# Helical recognition of an ArsR/SmtB family metalloregulator

The target was an ArsR/SmtB family transcription factor from a Patescibacteria bacterium, possibly a single domain of the full protein.

Target sequence: MNRGRILELQCKALGNAKRLNILIHLKDGSMESVSEIAQIISLRIKPTSKHLQKLEAAYLLERRKRGLHVYYHLPLKRPAVLKAVLKTLN

Its site was largely helical and drew on both ends of the chain, combining nonpolar side chains with several charged ones. The starting design, a 90-residue minibinder, lay against it with two helices.

Starting binder: GRRSDSVRAQVRLLIDALARVIRPIVEEDYREKLARAGGNEASRRRLRREVRRLFRRLVRIVDSRLRNALVDIRRARRERRRRRRRRRDQ

Predicted complex (target, then binder):
């Protein structure tokens, strides 16, 4: 996938209040399950999972398995647009 | 009002920050594609136009979607603070 397509996905994924709140919450390096994130953004599990999938597809979020549990966290190497958003919205 | 001005200022700061990050990525992508396309003048003009269109589209996405998202985030934060104050006073 070329850089223009990735940037477009990222710009679209960043354009949602719930998704921005997820990213802001995870800024400190937290790893959270779908249910924990759902509580943070006040949504049910299914719509929360859809937001997480959009963030993951845009390389703004990563999934990690620990045993049978799945957790989400920000990428170790943060994309430039993610860094800019988190710095500006501090 | 003053509230509206603060949101506009934050949106402008974020759009500017994202544009500063997006521009060099799009420009580098252009240089790589130009190198692969060779020296054909028509191909160079076409690629330049495509890059300009991509950059404008990304800026439009950021402008429209983040403006709406930031309004919603600010409203949600105000409501959350009011609810926490009421609970504390009880």
């Amino acid at each position: 996938m070329n850089r223009g397509r990735i940037l477009e996905l990222q710009c679209k994924a960043l354009g949602n209040a719930k998704r921005l709140n997820i990213l802001i919450h995870l800024k400190d390096g937290s790893m959270e399950s779908v249910s924990e994130i759902a509580q943070i953004i006040s949504l049910r599990i299914k719509p929360t999972s859809k937001h997480l999938q959009k963030l993951e597809a845009a390389y703004l979020l990563e999934r990690r398995k620990r045993g049978l549990h799945v957790y989400y966290h920000l990428p170790l190497k943060r994309p430039a647009v993610l860094k800019a958003v988190l710095k500006t919205l501090n | 009002g003053r509230r509206s001005d603060s949101v506009r200022a934050q949106v402008r700061l974020l759009i500017d920050a994202l544009a500063r990050v997006i521009r060099p990525i799009v420009e580098e992508d252009y240089r790589e594609k130009l190198a692969r396309a060779g020296g054909n003048e028509a191909s160079r003009r076409r690629l330049r136009r495509e890059v300009r269109r991509l950059f404008r589209r990304l800026v439009r996405i950021v402008d429209s979607r983040l403006r709406n998202a930031l309004v919603d985030i600010r409203r949600a934060r105000r409501e959350r603070r009011r609810r926490r104050r009421r609970r504390r006073d009880q």

All structures and binding effects described here were computed, and none was measured. Each step introduced substitutions into the reference, the best binder up to that point, and was compared with it.

## 1. R57Q and V62N

The variant carrying R57Q and V62N underperformed the reference in silico. On the binder's second helix, R57 had formed a salt bridge with target E8, which glutamine reduced to a hydrogen bond. N62 gave up valine's contact with target C11, and binder I61 lost target C11 and K12. Either weaker charge pairing or poorer nonpolar contact could have been responsible.

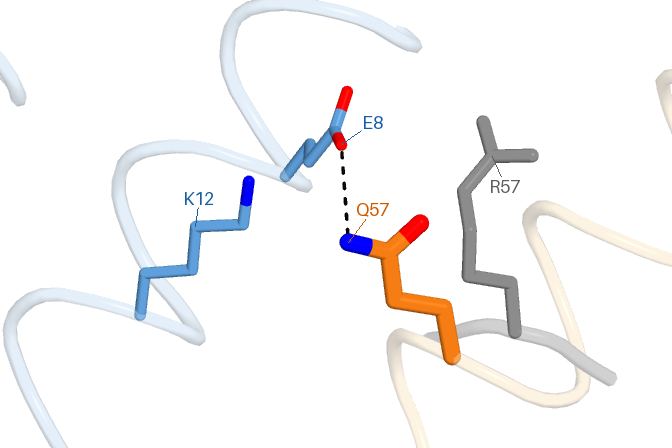
R57Q beside target E8 and K12, with the old side chain in gray, the new one in orange and target residues in blue. Each close-up shows one of several predicted models, with close polar atoms joined by dashes; the text goes by what most predictions agree on, which may be fewer bonds.

## 2. R65Q and L66W

R65Q with L66W also underperformed in silico. Glutamine only grazed target K12 and G15, where arginine had rested. Tryptophan extended position 66 from target L14 to C11, G15 and V85 and hydrogen-bonded to the C11 backbone, while binder V62 lost that cysteine. The ring's wider reach did not bring a net gain.

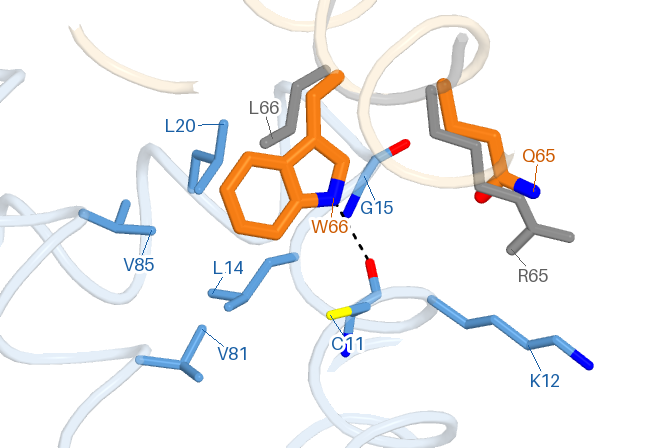
L66W and R65Q near target C11, K12, L14, G15 and V85.

## 3. L66I and R77I

Together, L66I and R77I outperformed the reference in silico and were carried forward. I66 only brushed target L14, which leucine had lain against, and G15. I77 brought a nonpolar group into marginal contact with target L89, where arginine had no lasting partner. Binder I22 also gained target C11, but these small changes did not clearly explain the improvement.

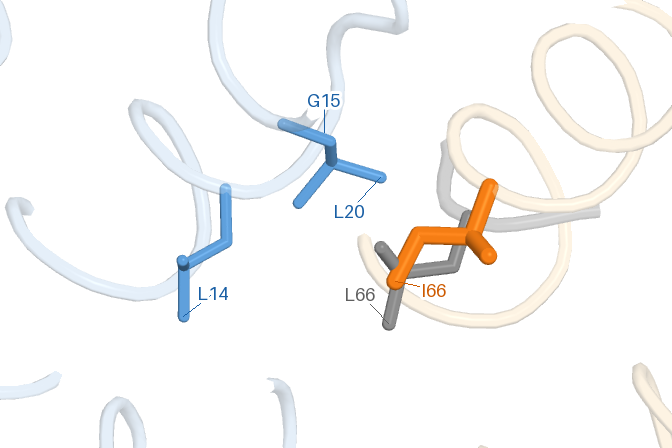
L66I beside target L14, G15 and L20.

## 4. A17L and I73V

With A17L and I73V, the binder outperformed the reference in silico by a wide margin and replaced it. On the first helix, binder A17 had skimmed target A84 and T88, whereas the longer leucine reached target V81. On the second, V73 kept isoleucine's contacts with target L20 and L89 and added target A17, N21 and I24. Enlarging one side chain while trimming the other may have seated the helices better, though their contributions were not separated.

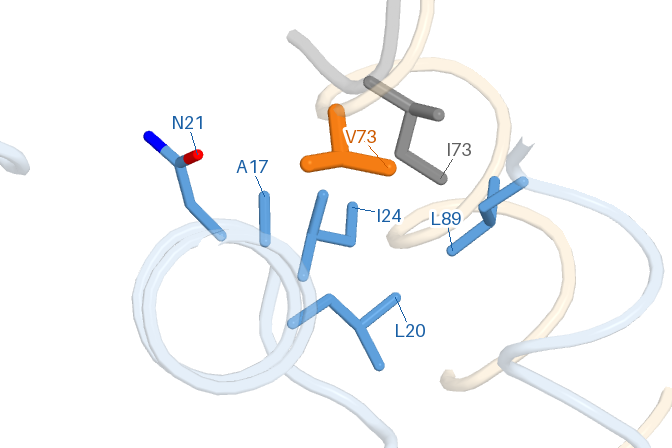
I73V among target A17, L20, N21, I24 and L89.

## 5. R65P and Q90S

The pair R65P and Q90S underperformed in silico. Binder R65 had lain along target K12 and G15 and hydrogen-bonded to the K12 backbone, despite the nearby positive charge of target R19. Proline retained only G15, and its inability to donate a backbone hydrogen bond may also have strained the helix. The binder's terminal residue 90 made no persistent contact in either form.

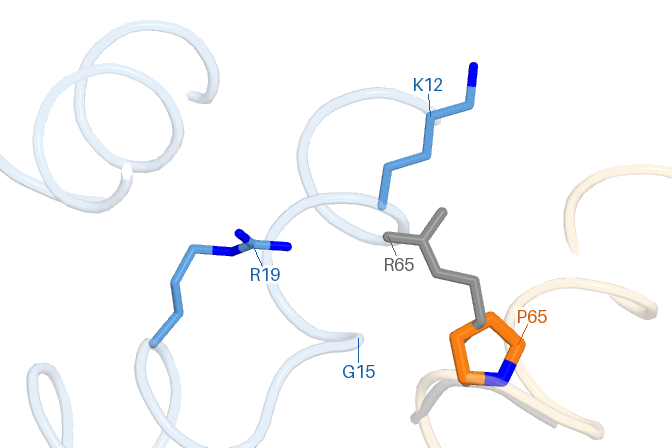
R65P near target K12, G15 and R19.

## 6. I61L and Q90S

Combining I61L with Q90S gave a design that underperformed severely in silico. L61 met target C11 and K12 just as isoleucine had, and residue 90 remained unengaged. Elsewhere, binder I22 lost target C11 and binder D29 lost a hydrogen bond to the target G4 backbone, while binder L14 gained contacts. The substituted residues' own contacts did not account for the drop.

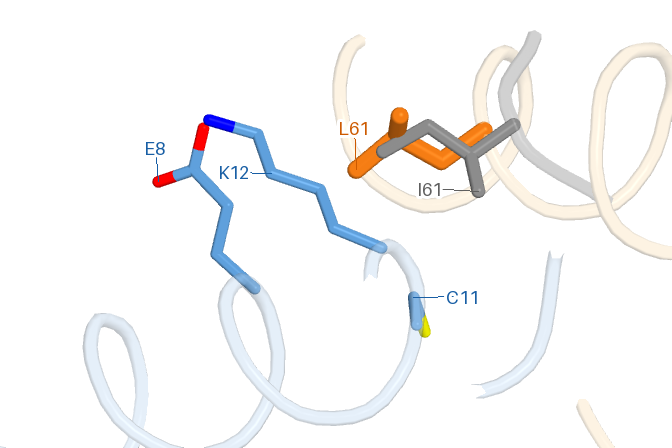
I61L beside target E8, C11 and K12.

## 7. L13F and R65Y

L13F and R65Y produced a variant that underperformed heavily in silico. It could not be placed reliably on the target, so its contacts were unknown. Binder L13 had rested against target T88, and R65 against target K12 and G15. One or both rigid aromatic rings may have fitted poorly where aliphatic chains had been.

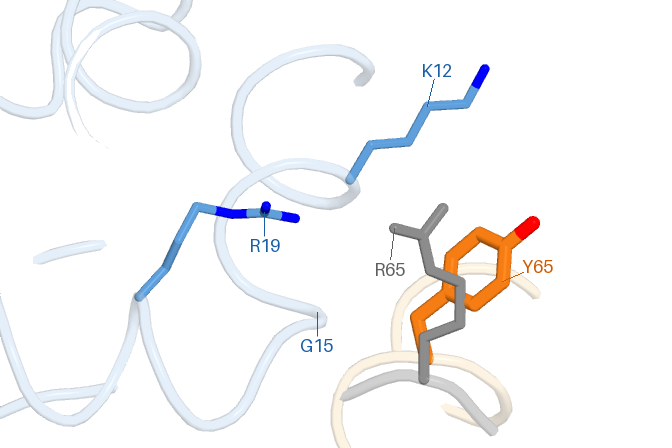
R65Y with target K12, G15 and R19.

## 8. R57Q and L58V

In silico, R57Q with L58V greatly underperformed the reference. The salt bridge from position 57 to target E8 dwindled to a glancing contact. The shorter V58 still met target L7 and C11 but no longer reached E8, and binder L54 lost E8 too. This retreat from the glutamate was a plausible cause.

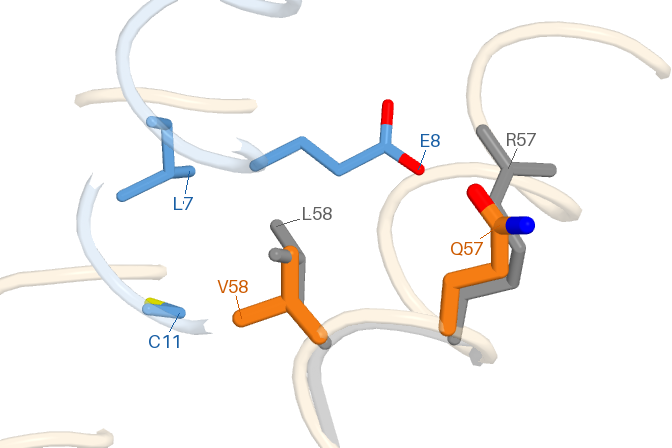
L58V and R57Q facing target L7, E8 and C11.

## 9. L58F and A69N

The L58F and A69N variant underperformed sharply in silico, and no dependable binding arrangement emerged. Binder L58 had fitted against target L7, E8 and C11, and A69 against target G15, N16 and L20. Both replacements were larger, suggesting crowding at one or both positions.

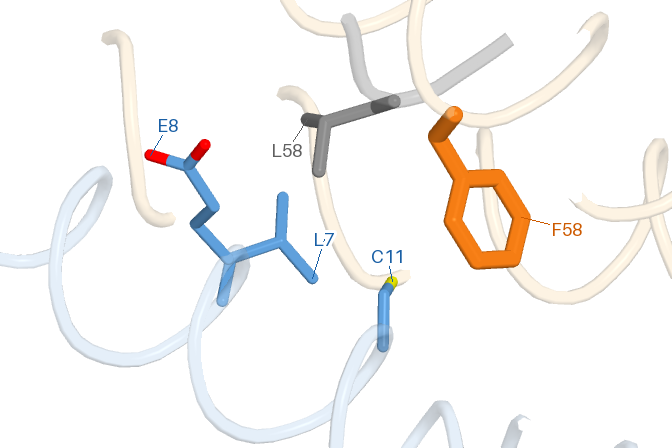
L58F laid onto the earlier design's pose, with target L7, E8 and C11.

## 10. V26S and K33R

Introducing V26S and K33R made the binder underperform substantially in silico. Position 26 only grazed target L7 before and after, while R33 lost lysine's contact with target N2. Serine's lower hydrophobicity and weak helix preference might have mattered, but the contacts alone did not explain so large an effect.

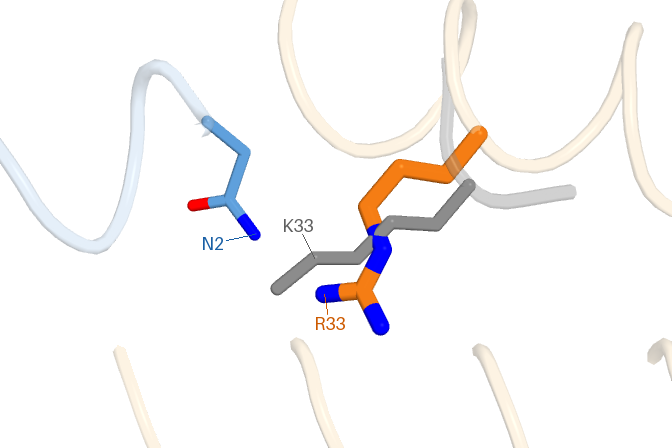
K33R near target N2.

## 11. L13H and L70Y

L13H with L70Y roughly matched the reference in silico and was not retained. Histidine loosened position 13's contact with target T88. Y70 kept target L89 and exchanged target L20 for T88, hydrogen-bonding to its backbone. Gains and losses around that threonine may have cancelled.

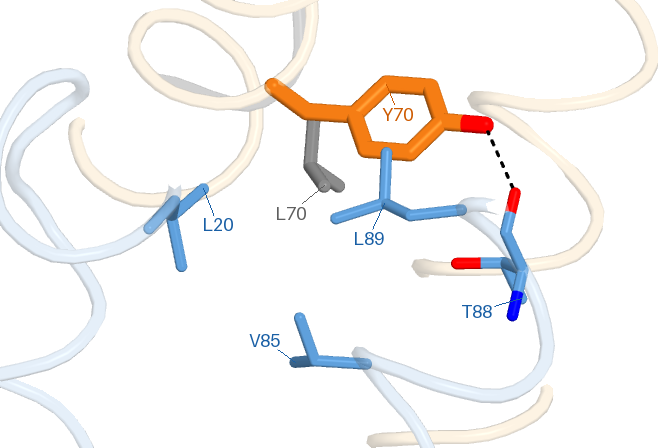
L70Y among target L20, V85, T88 and L89.

## 12. I61L and L70F

The combination of I61L and L70F performed about level with the reference in silico, which stayed in place. L61 preserved contact with target C11 and K12, while F70, like tyrosine, kept target L89 and traded L20 for T88. Because I61L had also appeared in step 6, its effect seemed to depend on the accompanying substitution.

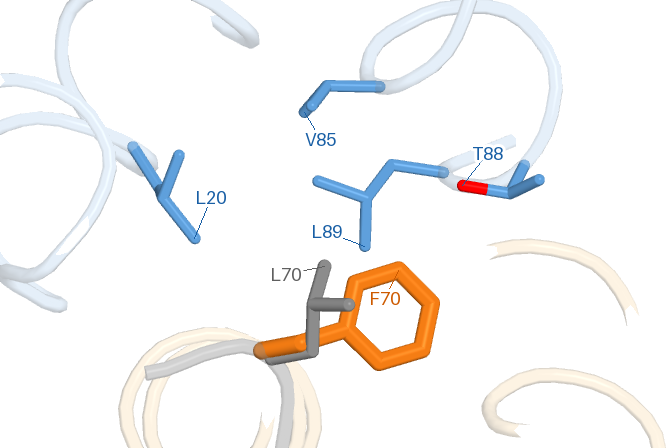
L70F beside target L20, V85, T88 and L89.

## 13. E32Q and L58Y

A design bearing E32Q and L58Y underperformed by a large margin in silico, with no trustworthy placement on the target. Glutamine removed the charge behind binder E32's salt bridge to target R3. Tyrosine put a bulky ring where leucine had met target L7, E8 and C11. Either change could have disrupted recognition.

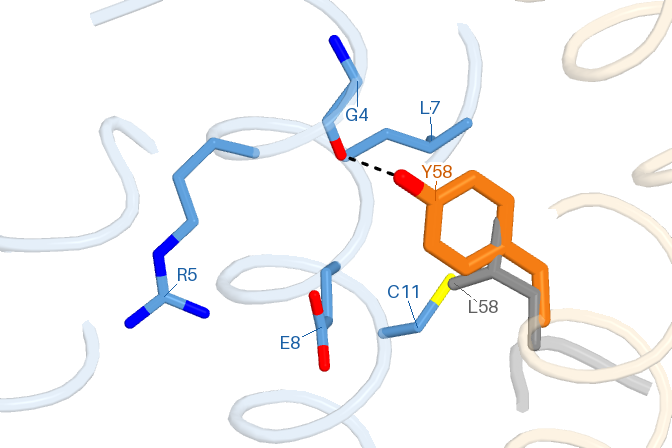
L58Y with target G4, R5, L7, E8 and C11.

## 14. I22Y and V26H

I22Y and V26H together underperformed drastically in silico. Binder I22 had bridged target L7 and C11, but tyrosine merely brushed L7, and H26 lost valine's faint contact with it. Binder E28 and E32 also disengaged from target R3, suggesting that the larger rings had displaced the first helix.

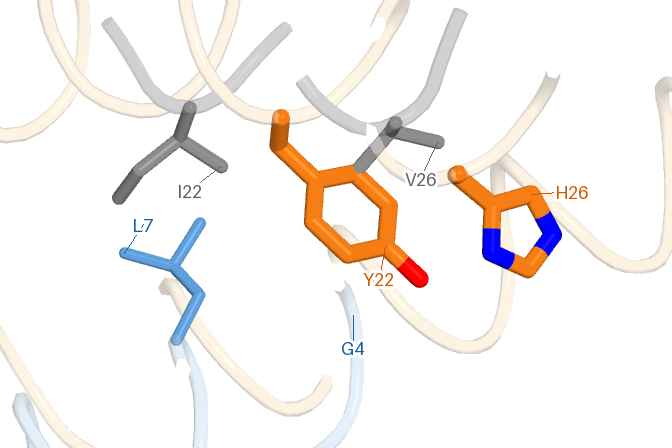
I22Y and V26H near target G4 and L7, with the old binder laid onto the new pose.

## 15. L58M and L70I

With L58M and L70I, the design again underperformed severely in silico. Methionine kept leucine's partners, target L7, E8 and C11, whereas I70 held target L89 but lost L20. Binder I22 and E28 lost contacts too, and D29 lost its hydrogen bond to target G4. Side-chain shape evidently mattered, since both replacements remained nonpolar.

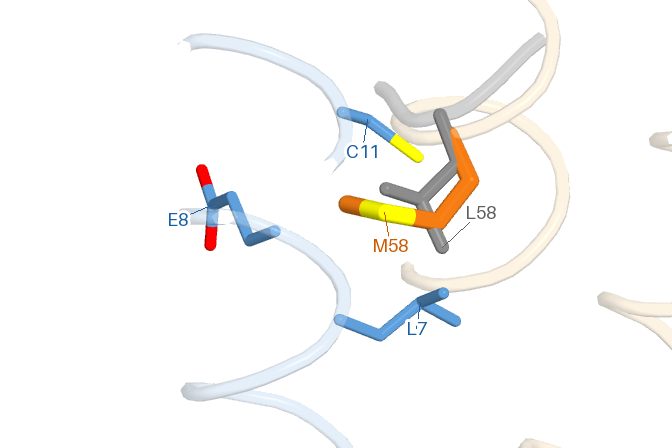
L58M against target L7, E8 and C11.

## 16. Q10L and D72I

Q10L with D72I outperformed the reference in silico and took its place. Binder D72 had scarcely reached target A17, while isoleucine settled against it, offering a nonpolar partner to alanine's methyl group. Position 10 had no sustained contact before or after. The new contact was a plausible source of the gain, although leucine might also have stabilized the first helix.

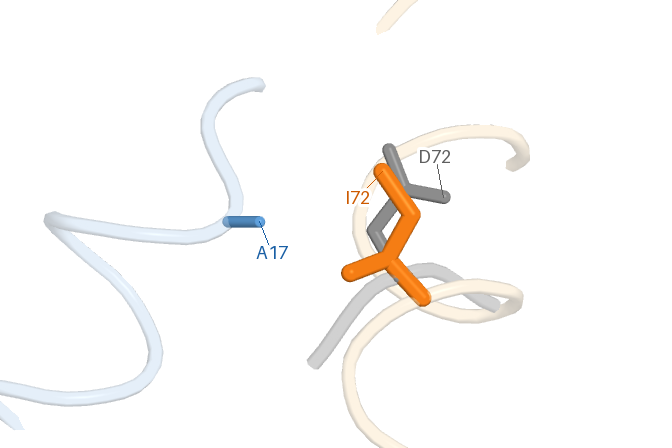
D72I beside target A17.

## 17. D29S and R65Y

The D29S and R65Y variant underperformed heavily in silico, and its position on the target was unresolved. Binder D29 had lain against target R3 and G4, hydrogen-bonding to the G4 backbone; serine was shorter and uncharged. R65 had supplied a hydrogen bond to the target K12 backbone. The similar result in step 7 cast suspicion on R65Y without isolating it.

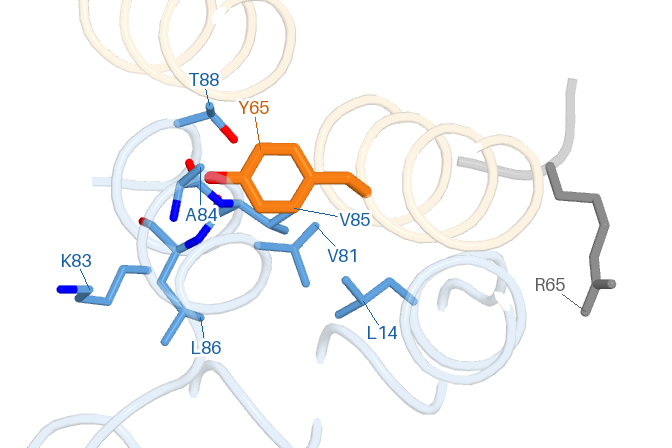
R65Y laid onto the earlier design's pose, with target residues including L14, V81, A84, V85 and T88.

## 18. R31G and L70F

Paired with R31G, L70F underperformed in silico. F70 again exchanged target L20 for T88 while keeping L89, and binder V21 lost target A80 and V81. Position 31 made no lasting target contact in either form. Since L70F had been tolerated in step 12, glycine's tendency to loosen a helix offered a possible explanation.

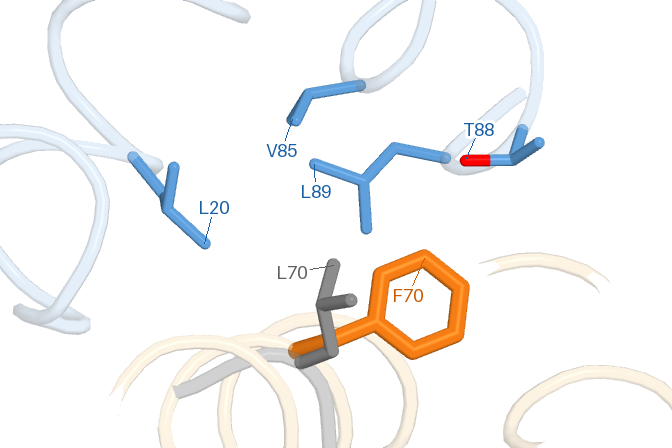
L70F near target L20, V85, T88 and L89.

## 19. D29N and A69V

D29N with A69V greatly underperformed in silico and yielded no reliable complex. Asparagine preserved aspartate's size but removed its charge beside target R3 and G4. Valine added branching where binder A69 had sat close to target G15, N16 and L20, possibly crowding the loop there.

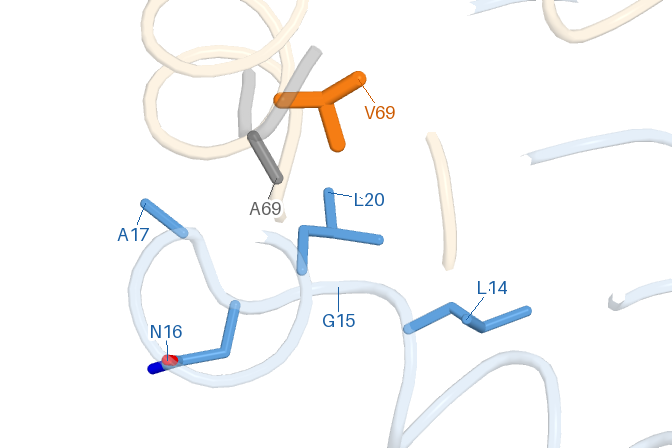
A69V with target L14, G15, N16, A17 and L20.

## The resulting design and the target's preferences

The best design came from step 16 and carried Q10L, A17L, L66I, D72I, I73V and R77I. It far outperformed the starting binder in silico, and its interface was predicted with confidence.

Final binder: GRRSDSVRALVRLLIDLLARVIRPIVEEDYREKLARAGGNEASRRRLRREVRRLFRRLVRIVDSRIRNALVIVRRAIRERRRRRRRRRDQ

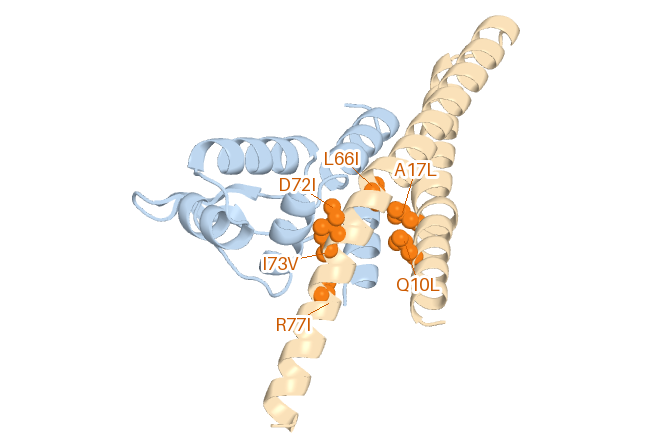
The final complex, with the target in pale blue, the binder in pale orange and side chains that differ from the start as orange spheres.

Because substitutions came in pairs, preferences at single positions remained inferences. The predictions favored an aliphatic core, with binder I22, I25, L58, I61 and I66 covering target L7, C11 and L14, and binder V21 meeting target A80 and V81. Binder L70, I72, V73 and I77 extended this surface over target A17, L20 and L89. Leucine at binder position 17 accompanied V73 in the largest gain.

Around that core, the predictions favored complementary charges and backbone hydrogen bonds. Acidic binder E28, D29 and E32 gathered at target R3, and binder R57 paired with target E8. Binder D29 and R65 bonded to the backbones of target G4 and K12, respectively.

Within the binder, the predictions argued against enlarging A69, replacing L58 or R65, putting aromatic rings at positions 22 and 26, neutralizing the charges at 29, 32 and 57, and placing proline or glycine in the helices. Position 70 could accommodate a ring, though without a computed benefit. Overall, the predictions favored closely fitted aliphatic side chains with the polar contacts around them left intact.